Interviewer: The target is translation initiation factor IF-1: MTKEEVLEFPGIVTELLPNATFRVKLENEHEIIAHTAGRMRKNRIRVLAGDKVLVEMTPYDLTKGRITYRFK

The starting antibody Fv, numbered sequentially along each chain, is: VH: QVQLQQPGAELVKPGASVKLSCKASGYDFTYYSMNWVKQRPGQGLEWIGNVRPKNGNTNYNEKFKNKATLTVDTSSSTAYMQLSSLTSDDSAFYYCVREFIYILNYWGQGTLVTVSA VL: EIVMTQAAPSVPVTPGESVSISCRSSKSVLRVRTFYELNWFLQRPGQSPQLLIYRASNRFSGVPDRFSGSGSETAFTLRTSRVEAEDVGVYYCMQALETPYTFGSGTKLELK

Predicted starting complex, target first:
Amino acid sequence: MTKEEVLEFPGIVTELLPNATFRVKLENEHEIIAHTAGRMRKNRIRVLAGDKVLVEMTPYDLTKGRITYRFK
Amino acid sequence: QVQLQQPGAELVKPGASVKLSCKASGYDFTYYSMNWVKQRPGQGLEWIGNVRPKNGNTNYNEKFKNKATLTVDTSSSTAYMQLSSLTSDDSAFYYCVREFIYILNYWGQGTLVTVSA
Amino acid sequence: EIVMTQAAPSVPVTPGESVSISCRSSKSVLRVRTFYELNWFLQRPGQSPQLLIYRASNRFSGVPDRFSGSGSETAFTLRTSRVEAEDVGVYYCMQALETPYTFGSGTKLELK
């Protein structure tokens, strides 16, 4: 089995969007639309505009991602 | 500001090994792959490989897999490339280059390795 | 491995001229949609390479707007308008779709 590449980067949440999604700004003005990971929802971790977060992306869509961690 | 600091030069003898360093600052070292690029004087660029600091995973150009070993020390934000069994063909500039989503956006100033008897 | 070809090894220019530099890849460098993993670098004499254009057409931060990139699939062009003395150097294209990442052989931009 081929190991799937996972890209992880820190970013800043710039906007809360409908349907529990978030606009996250990375380096080079690169923006993604992300949703929170299941573990974060299970643990009731709220994400707000201005939060620093860790996002996961795949090489198949560099405009979408998953928030996996909120930095303090 | 993103900075990658490399020593300017290394003089080494044939058959020896050298370990080149690349100290990173101005960003979170663990999330961005570090690449290494070779350039013989007056010649073009060759990609050697990269390493992802978060897990140590590497990708090597097949041409260099028996020549170069890429490692990181996350506690010092430093990437390393060891070159083994040096010959005159290894005399070149070696650059470390930071990657963001397949973009080589910040380059070190390079280390000139000179292999001389 | 994807071969990158820059057919012109050098291009002489007069300050103030517009110039184009070509690059071809042996296969498409499209990752998804319009994300072509094609980058352009300038190496000025005595310096390390610096990024000019990423993903075929995006200028990197701090790069003058006289530089622009275009192209698709396997054929790409870097343009610079109103060439200045500081634009002298060697221009390299590079693909980052697949490892090993590969560079073109370079095109030297020379005054006169």

Designer: The structures and binding effects discussed here may be plausible, but all are computed, not measured.

Interviewer: Writing H: and L: for the heavy and light chains, and leaving target residues unprefixed, what do H:Tyr31Phe and H:Ile101Leu do?

Designer: The variant ranks better and becomes the parent sequence, the basis for further changes. In CDR-H1, H:Phe31 still rests against Pro10 and Leu54, contacts that need no hydroxyl. In CDR-H3, H:Leu101 keeps Phe9 and His30 and also reaches Met57 and Leu62, while L:Phe35 gains His30. Leucine's shape may suit this largely nonpolar patch, though either change could be responsible.

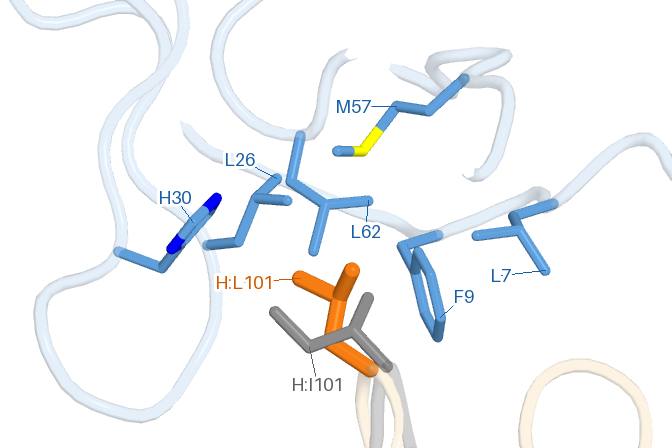
H:Ile101Leu, with the old side chain gray, the new one orange, and target residues including Phe9, His30, Met57 and Leu62 blue. Only one of the repeated predictions is pictured each time, with dashes for its possible hydrogen bonds; the description keeps to bonds found in a majority of the models.

Interviewer: What about H:Phe100His with H:Tyr102Val?

Designer: Predicted affinity decreases sharply. In the parent sequence, H:Phe100 lies against Phe9, Leu26, Glu27, Asn28 and His30, while H:Tyr102 covers Leu7, Pro59 and Leu62. The variant cannot be placed reliably. A smaller, more polar ring and a short valine probably leave much of that surface uncovered.

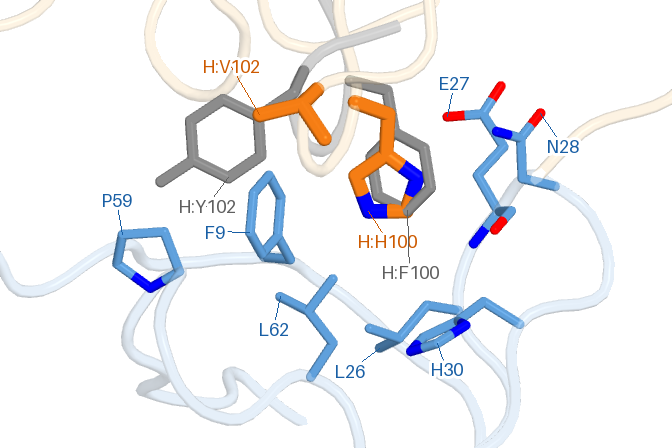
H:Phe100His and H:Tyr102Val near target Phe9, Leu26, His30, Pro59 and Leu62.

Interviewer: And H:Leu101Asn with L:Arg31His?

Designer: That ranks far worse. H:Leu101 normally sits among Phe9, His30, Met57 and Leu62, and L:Arg31 in CDR-L1 leans on Pro59 and Leu62. No dependable arrangement emerges afterward. Burying asparagine's amide among greasy side chains is likely costly, and histidine lacks arginine's reach.

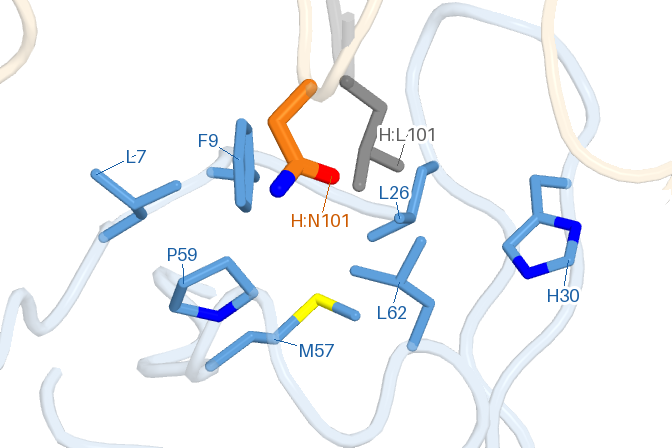
H:Leu101Asn amid target Phe9, His30, Met57 and Leu62.

Interviewer: How do H:Tyr102Thr and H:Tyr106Ile fare?

Designer: By the model, this variant is much less likely to bind, and its position is uncertain. H:Tyr106 only grazes Glu27, so I suspect the larger loss is the H:Tyr102 ring, whose spread across Leu7, Pro59 and Leu62 would be hard for threonine to match.

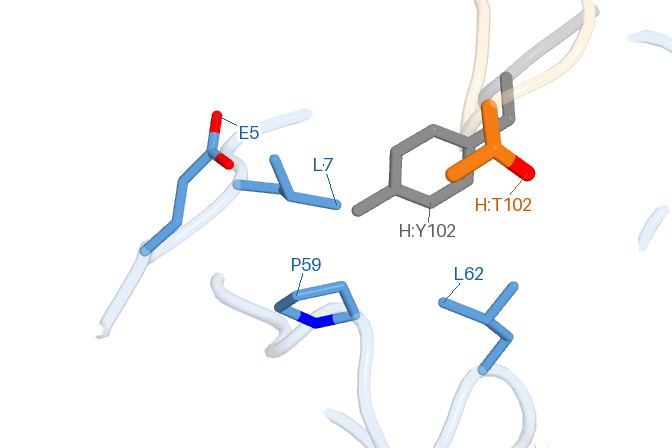
H:Tyr102Thr beside target Glu5, Leu7, Pro59 and Leu62.

Interviewer: What happens with H:Phe100Arg and H:Ile103Thr?

Designer: The pair is predicted to be very harmful, with no trustworthy bound structure. H:Ile103 merely brushes Asn28, whereas H:Phe100 is central. Putting a charge where its ring meets Phe9 and Leu26 seems the likelier problem, even with acidic Glu27 nearby.

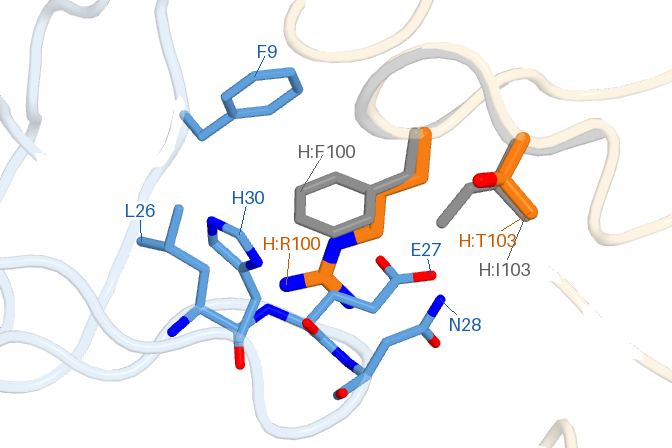
H:Phe100Arg and H:Ile103Thr, overlaid on the parent sequence's pose, with target Phe9, Leu26, Glu27, Asn28 and His30.

Interviewer: And H:Phe100Pro with H:Tyr102Ile?

Designer: It ranks far below the parent sequence. The rings facing Phe9 and Pro59 are both gone, and the new contacts cannot be read with confidence. Proline also restricts the backbone, which may distort CDR-H3.

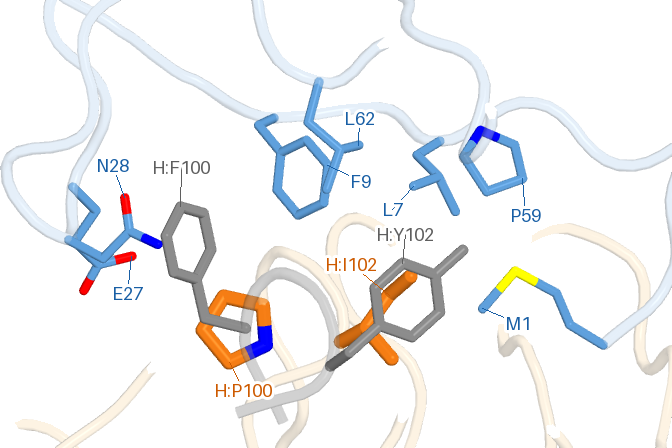
H:Phe100Pro and H:Tyr102Ile with target Leu7, Phe9, Glu27, Pro59 and Leu62.

Interviewer: What of H:Phe100Tyr with H:Tyr102Leu?

Designer: Again predicted affinity decreases steeply, and no clear binding mode appears. The site around Phe9 and Leu26 may not accommodate an added hydroxyl, or leucine may be a poor substitute for a flat ring against Pro59. Even chemically mild changes can be costly in this loop.

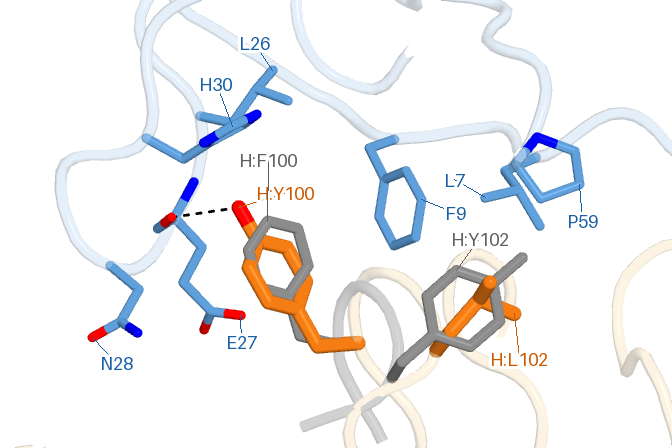
H:Phe100Tyr and H:Tyr102Leu near target Leu7, Phe9, Leu26, His30 and Pro59.

Interviewer: How about H:Phe31Gln and L:Tyr54Phe?

Designer: This variant ranks far worse. Glutamine replaces the ring on Pro10 and Leu54 with a flexible polar group. L:Tyr54, in the framework, touches Asn28 and hydrogen-bonds to its backbone, a bond phenylalanine's side chain cannot make. Either loss could matter, and the resulting complex is too uncertain to say more.

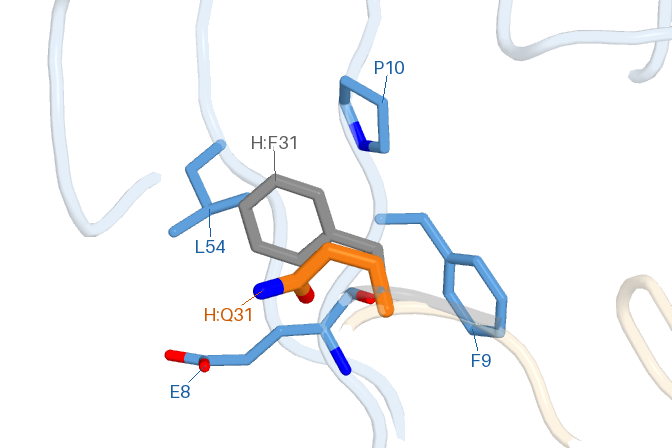
H:Phe31Gln beside target Glu8, Phe9, Pro10 and Leu54.

Interviewer: What do H:Asn105Asp and L:Arg33Ala do?

Designer: Predicted affinity increases, and both enter the parent sequence. H:Asp105 hydrogen-bonds to Asn28 where asparagine bonded to Glu27, and L:Ala33 gives up arginine's salt bridge with Asp61. Elsewhere, H:Asp28 gains a salt bridge with Lys52 and contact with Pro10, and H:Tyr32 meets Glu27. Meanwhile H:Tyr102 and L:Arg31 lose Leu62, and L:Phe35 loses His30. The binder seems to settle toward CDR-H1, which may outweigh those losses.

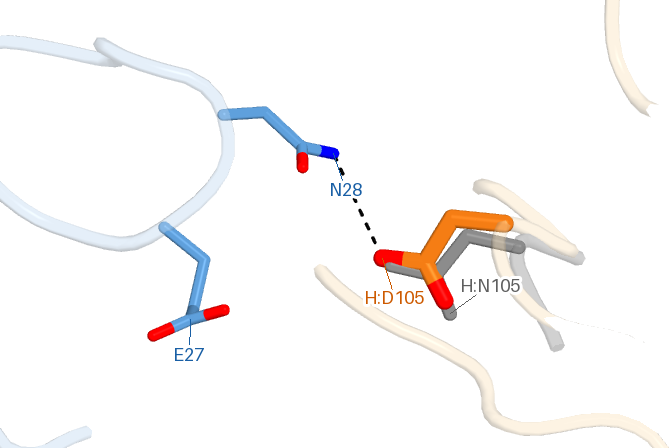
H:Asn105Asp with target Glu27 and Asn28.

Interviewer: And H:Asn57Asp with L:Phe35His?

Designer: They are predicted to be helpful, so both carry forward. Position H:57 in CDR-H2 has no lasting target contact before or after, and L:His35 does not keep phenylalanine's hold on Leu62 and Thr63. The contacts do not explain this gain.

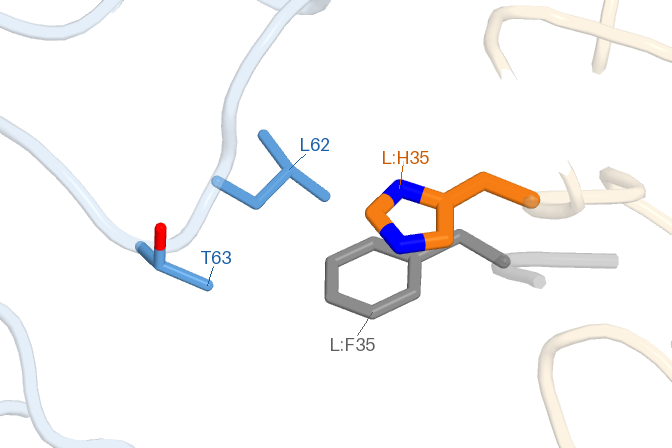
L:Phe35His with target Leu62 and Thr63.

Interviewer: What about H:Asp28Gln and H:Arg52Met?

Designer: The variant ranks about the same, and the parent sequence stays. H:Gln28 trades the Lys52 salt bridge for contact with Pro10, while neither residue at H:52 steadily engages the target. That salt bridge therefore looks replaceable.

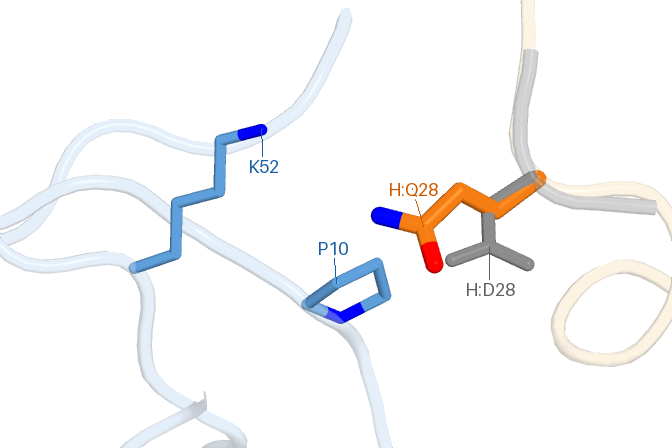
H:Asp28Gln near target Pro10 and Lys52.

Interviewer: How does H:Tyr32Leu with L:Val32Met compare?

Designer: The model makes binding much less likely. H:Tyr32 spans Phe9, Pro10 and Glu27, and L:Val32 sits against Tyr60, but their replacements have no reliable placement. Leucine may cover too little of the first site, or methionine may be too long for the second.

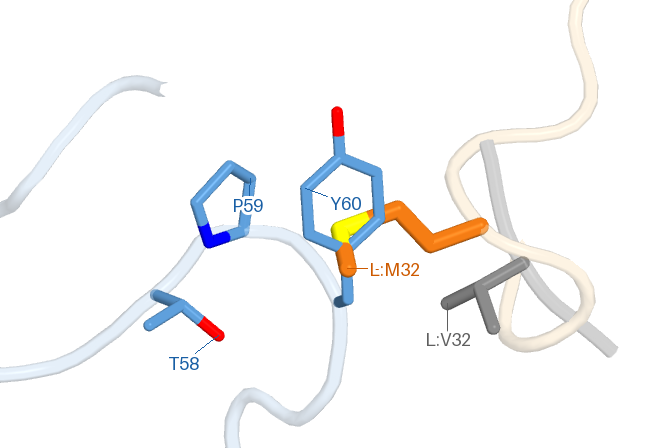
L:Val32Met, superimposed on the parent sequence's pose, beside target Thr58, Pro59 and Tyr60.

Interviewer: And H:Tyr32Trp with H:Phe100Trp?

Designer: That ranks far worse. H:Trp32 loses Pro10 but adds Asn28 and a hydrogen bond to Glu27. H:Trp100 leaves Glu27 and reaches Met57 and Leu62. Around them, H:Arg98 loses its salt bridge with Glu27, and H:Leu101 loses His30. Glu27 now meets H:Tyr27 and forms a backbone hydrogen bond with H:Asp28, bringing two negative charges close. The larger rings seem to gain packing at the expense of good charge pairing.

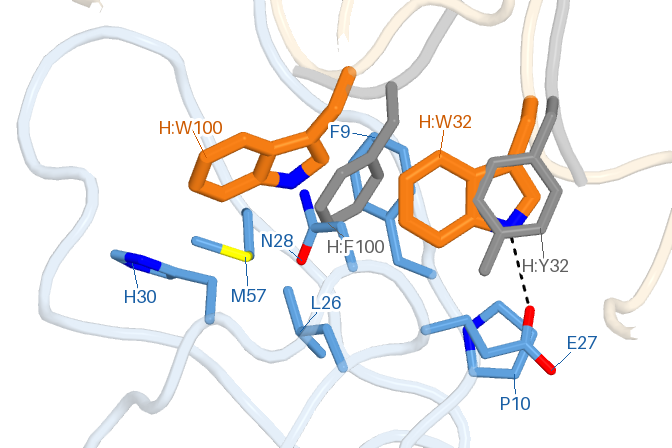
H:Phe100Trp and H:Tyr32Trp among target Phe9, Pro10, Glu27, Asn28 and Met57.

Interviewer: What follows from H:Tyr32Asn and L:Val32Phe?

Designer: Predicted affinity decreases. H:Asn32 hardly reaches Phe9 and no longer covers Pro10 or Glu27, while L:Phe32 keeps Tyr60. H:Asp105 loses its bond to Asn28 and lies near the like charge of Glu27. The H:Asp28 salt bridge and H:Arg98's packing against Glu27 also go. New contacts from H:Phe31 to Phe9 and from H:Arg52 to the Val6 backbone apparently do not compensate.

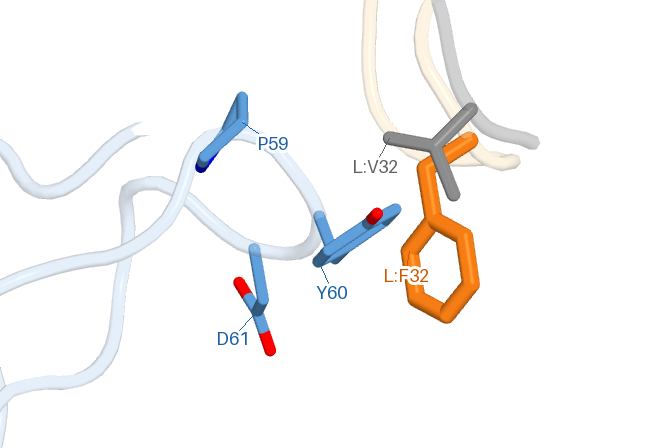
L:Val32Phe near target Pro59, Tyr60 and Asp61.

Interviewer: What about H:Phe100Met with L:Val32Leu?

Designer: Together they are predicted to be strongly harmful. Methionine keeps the ring's partners except His30, and L:Leu32 still touches Tyr60. Hydrogen bonds form from L:Tyr54 to the Asn28 backbone and from L:Arg55 to His30, but H:Tyr102 loses its bond to Glu5, H:Asp28 its salt bridge, and H:Arg98 its packing against Glu27. A flexible chain may support the surrounding interface less well than a rigid ring, though leucine could contribute.

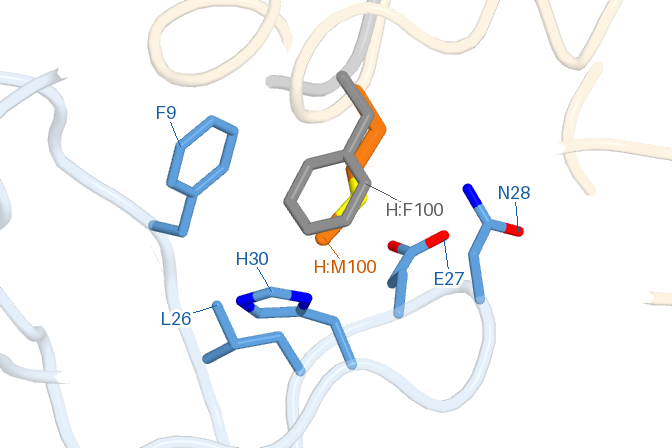
H:Phe100Met with target Phe9, Leu26, Glu27, Asn28 and His30.

Interviewer: And H:Asp28Thr with L:Val32Trp?

Designer: The variant ranks much worse and has no convincing bound arrangement. Threonine cannot form the Lys52 salt bridge, but the glutamine variant loses that harmlessly. Tryptophan's bulk beside Tyr60 is thus my stronger suspect, although threonine's branching could also matter.

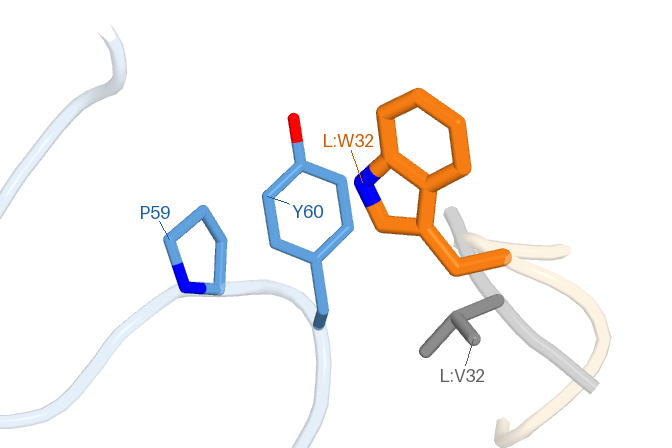
L:Val32Trp beside target Pro59 and Tyr60.

Interviewer: How do H:Asp28Asn and H:Leu101Tyr fare?

Designer: Predicted affinity decreases greatly, leaving the new contacts unresolved. Asparagine removes the charge facing Lys52, which alone seems insufficient to explain this. Tyrosine may be too large or polar for leucine's place among Phe9, His30 and Met57.

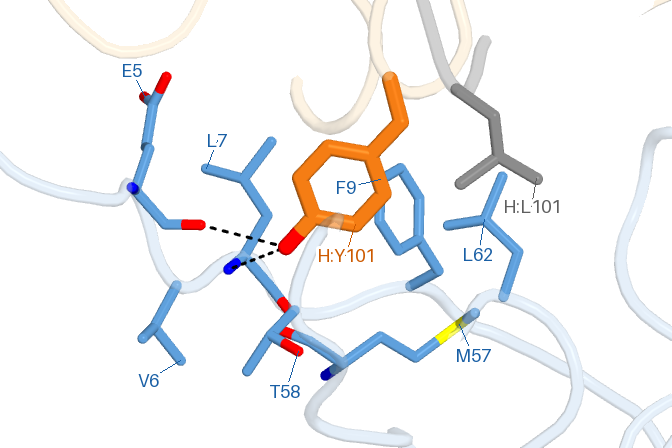
H:Leu101Tyr amid target Leu7, Phe9, Met57 and Leu62.

Interviewer: Which design is best overall?

Designer: The one carrying H:Tyr31Phe, H:Asn57Asp, H:Ile101Leu, H:Asn105Asp, L:Arg33Ala and L:Phe35His. It ranks far better than the start, with moderate confidence in its predicted interface. Its sequence is: VH: QVQLQQPGAELVKPGASVKLSCKASGYDFTFYSMNWVKQRPGQGLEWIGNVRPKNGDTNYNEKFKNKATLTVDTSSSTAYMQLSSLTSDDSAFYYCVREFLYILDYWGQGTLVTVSA VL: EIVMTQAAPSVPVTPGESVSISCRSSKSVLRVATHYELNWFLQRPGQSPQLLIYRASNRFSGVPDRFSGSGSETAFTLRTSRVEAEDVGVYYCMQALETPYTFGSGTKLELK

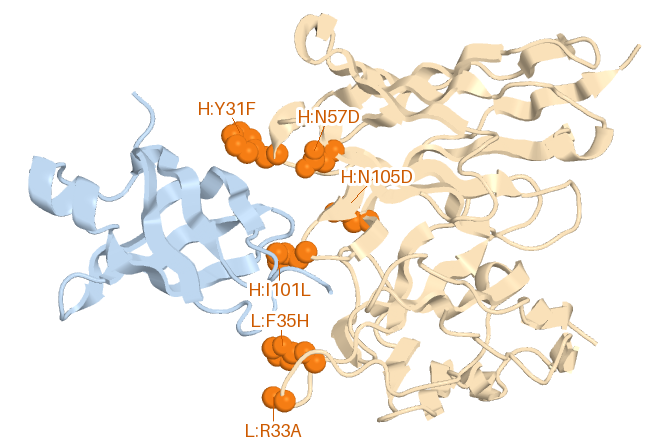
The whole final complex, with the target pale blue, the binder pale orange, and side chains that differ from the start as orange spheres.

Interviewer: So what does this target want from a binder?

Designer: The predictions favor a closely fitted, mostly nonpolar CDR-H3: phenylalanine at H:100 against Phe9, Leu26 and His30, leucine at H:101 reaching Met57, and tyrosine at H:102 covering Leu7 and Pro59 while bonding to Glu5. They also favor phenylalanine at H:31 and tyrosine at H:32 around Pro10, and a compact valine at L:32 against Tyr60.

Polar partners surround that core. H:Arg98 pairs with Glu27, H:Lys54 with Glu8, and H:Asp105 with Asn28, while the pairing of H:Asp28 with Lys52 appears optional.

Since every change comes paired with another, these preferences are inferences. They argue against shrinking or enlarging the central rings, adding polarity at H:100 or H:101, adding bulk at L:32, and crowding Glu27 with negative charge.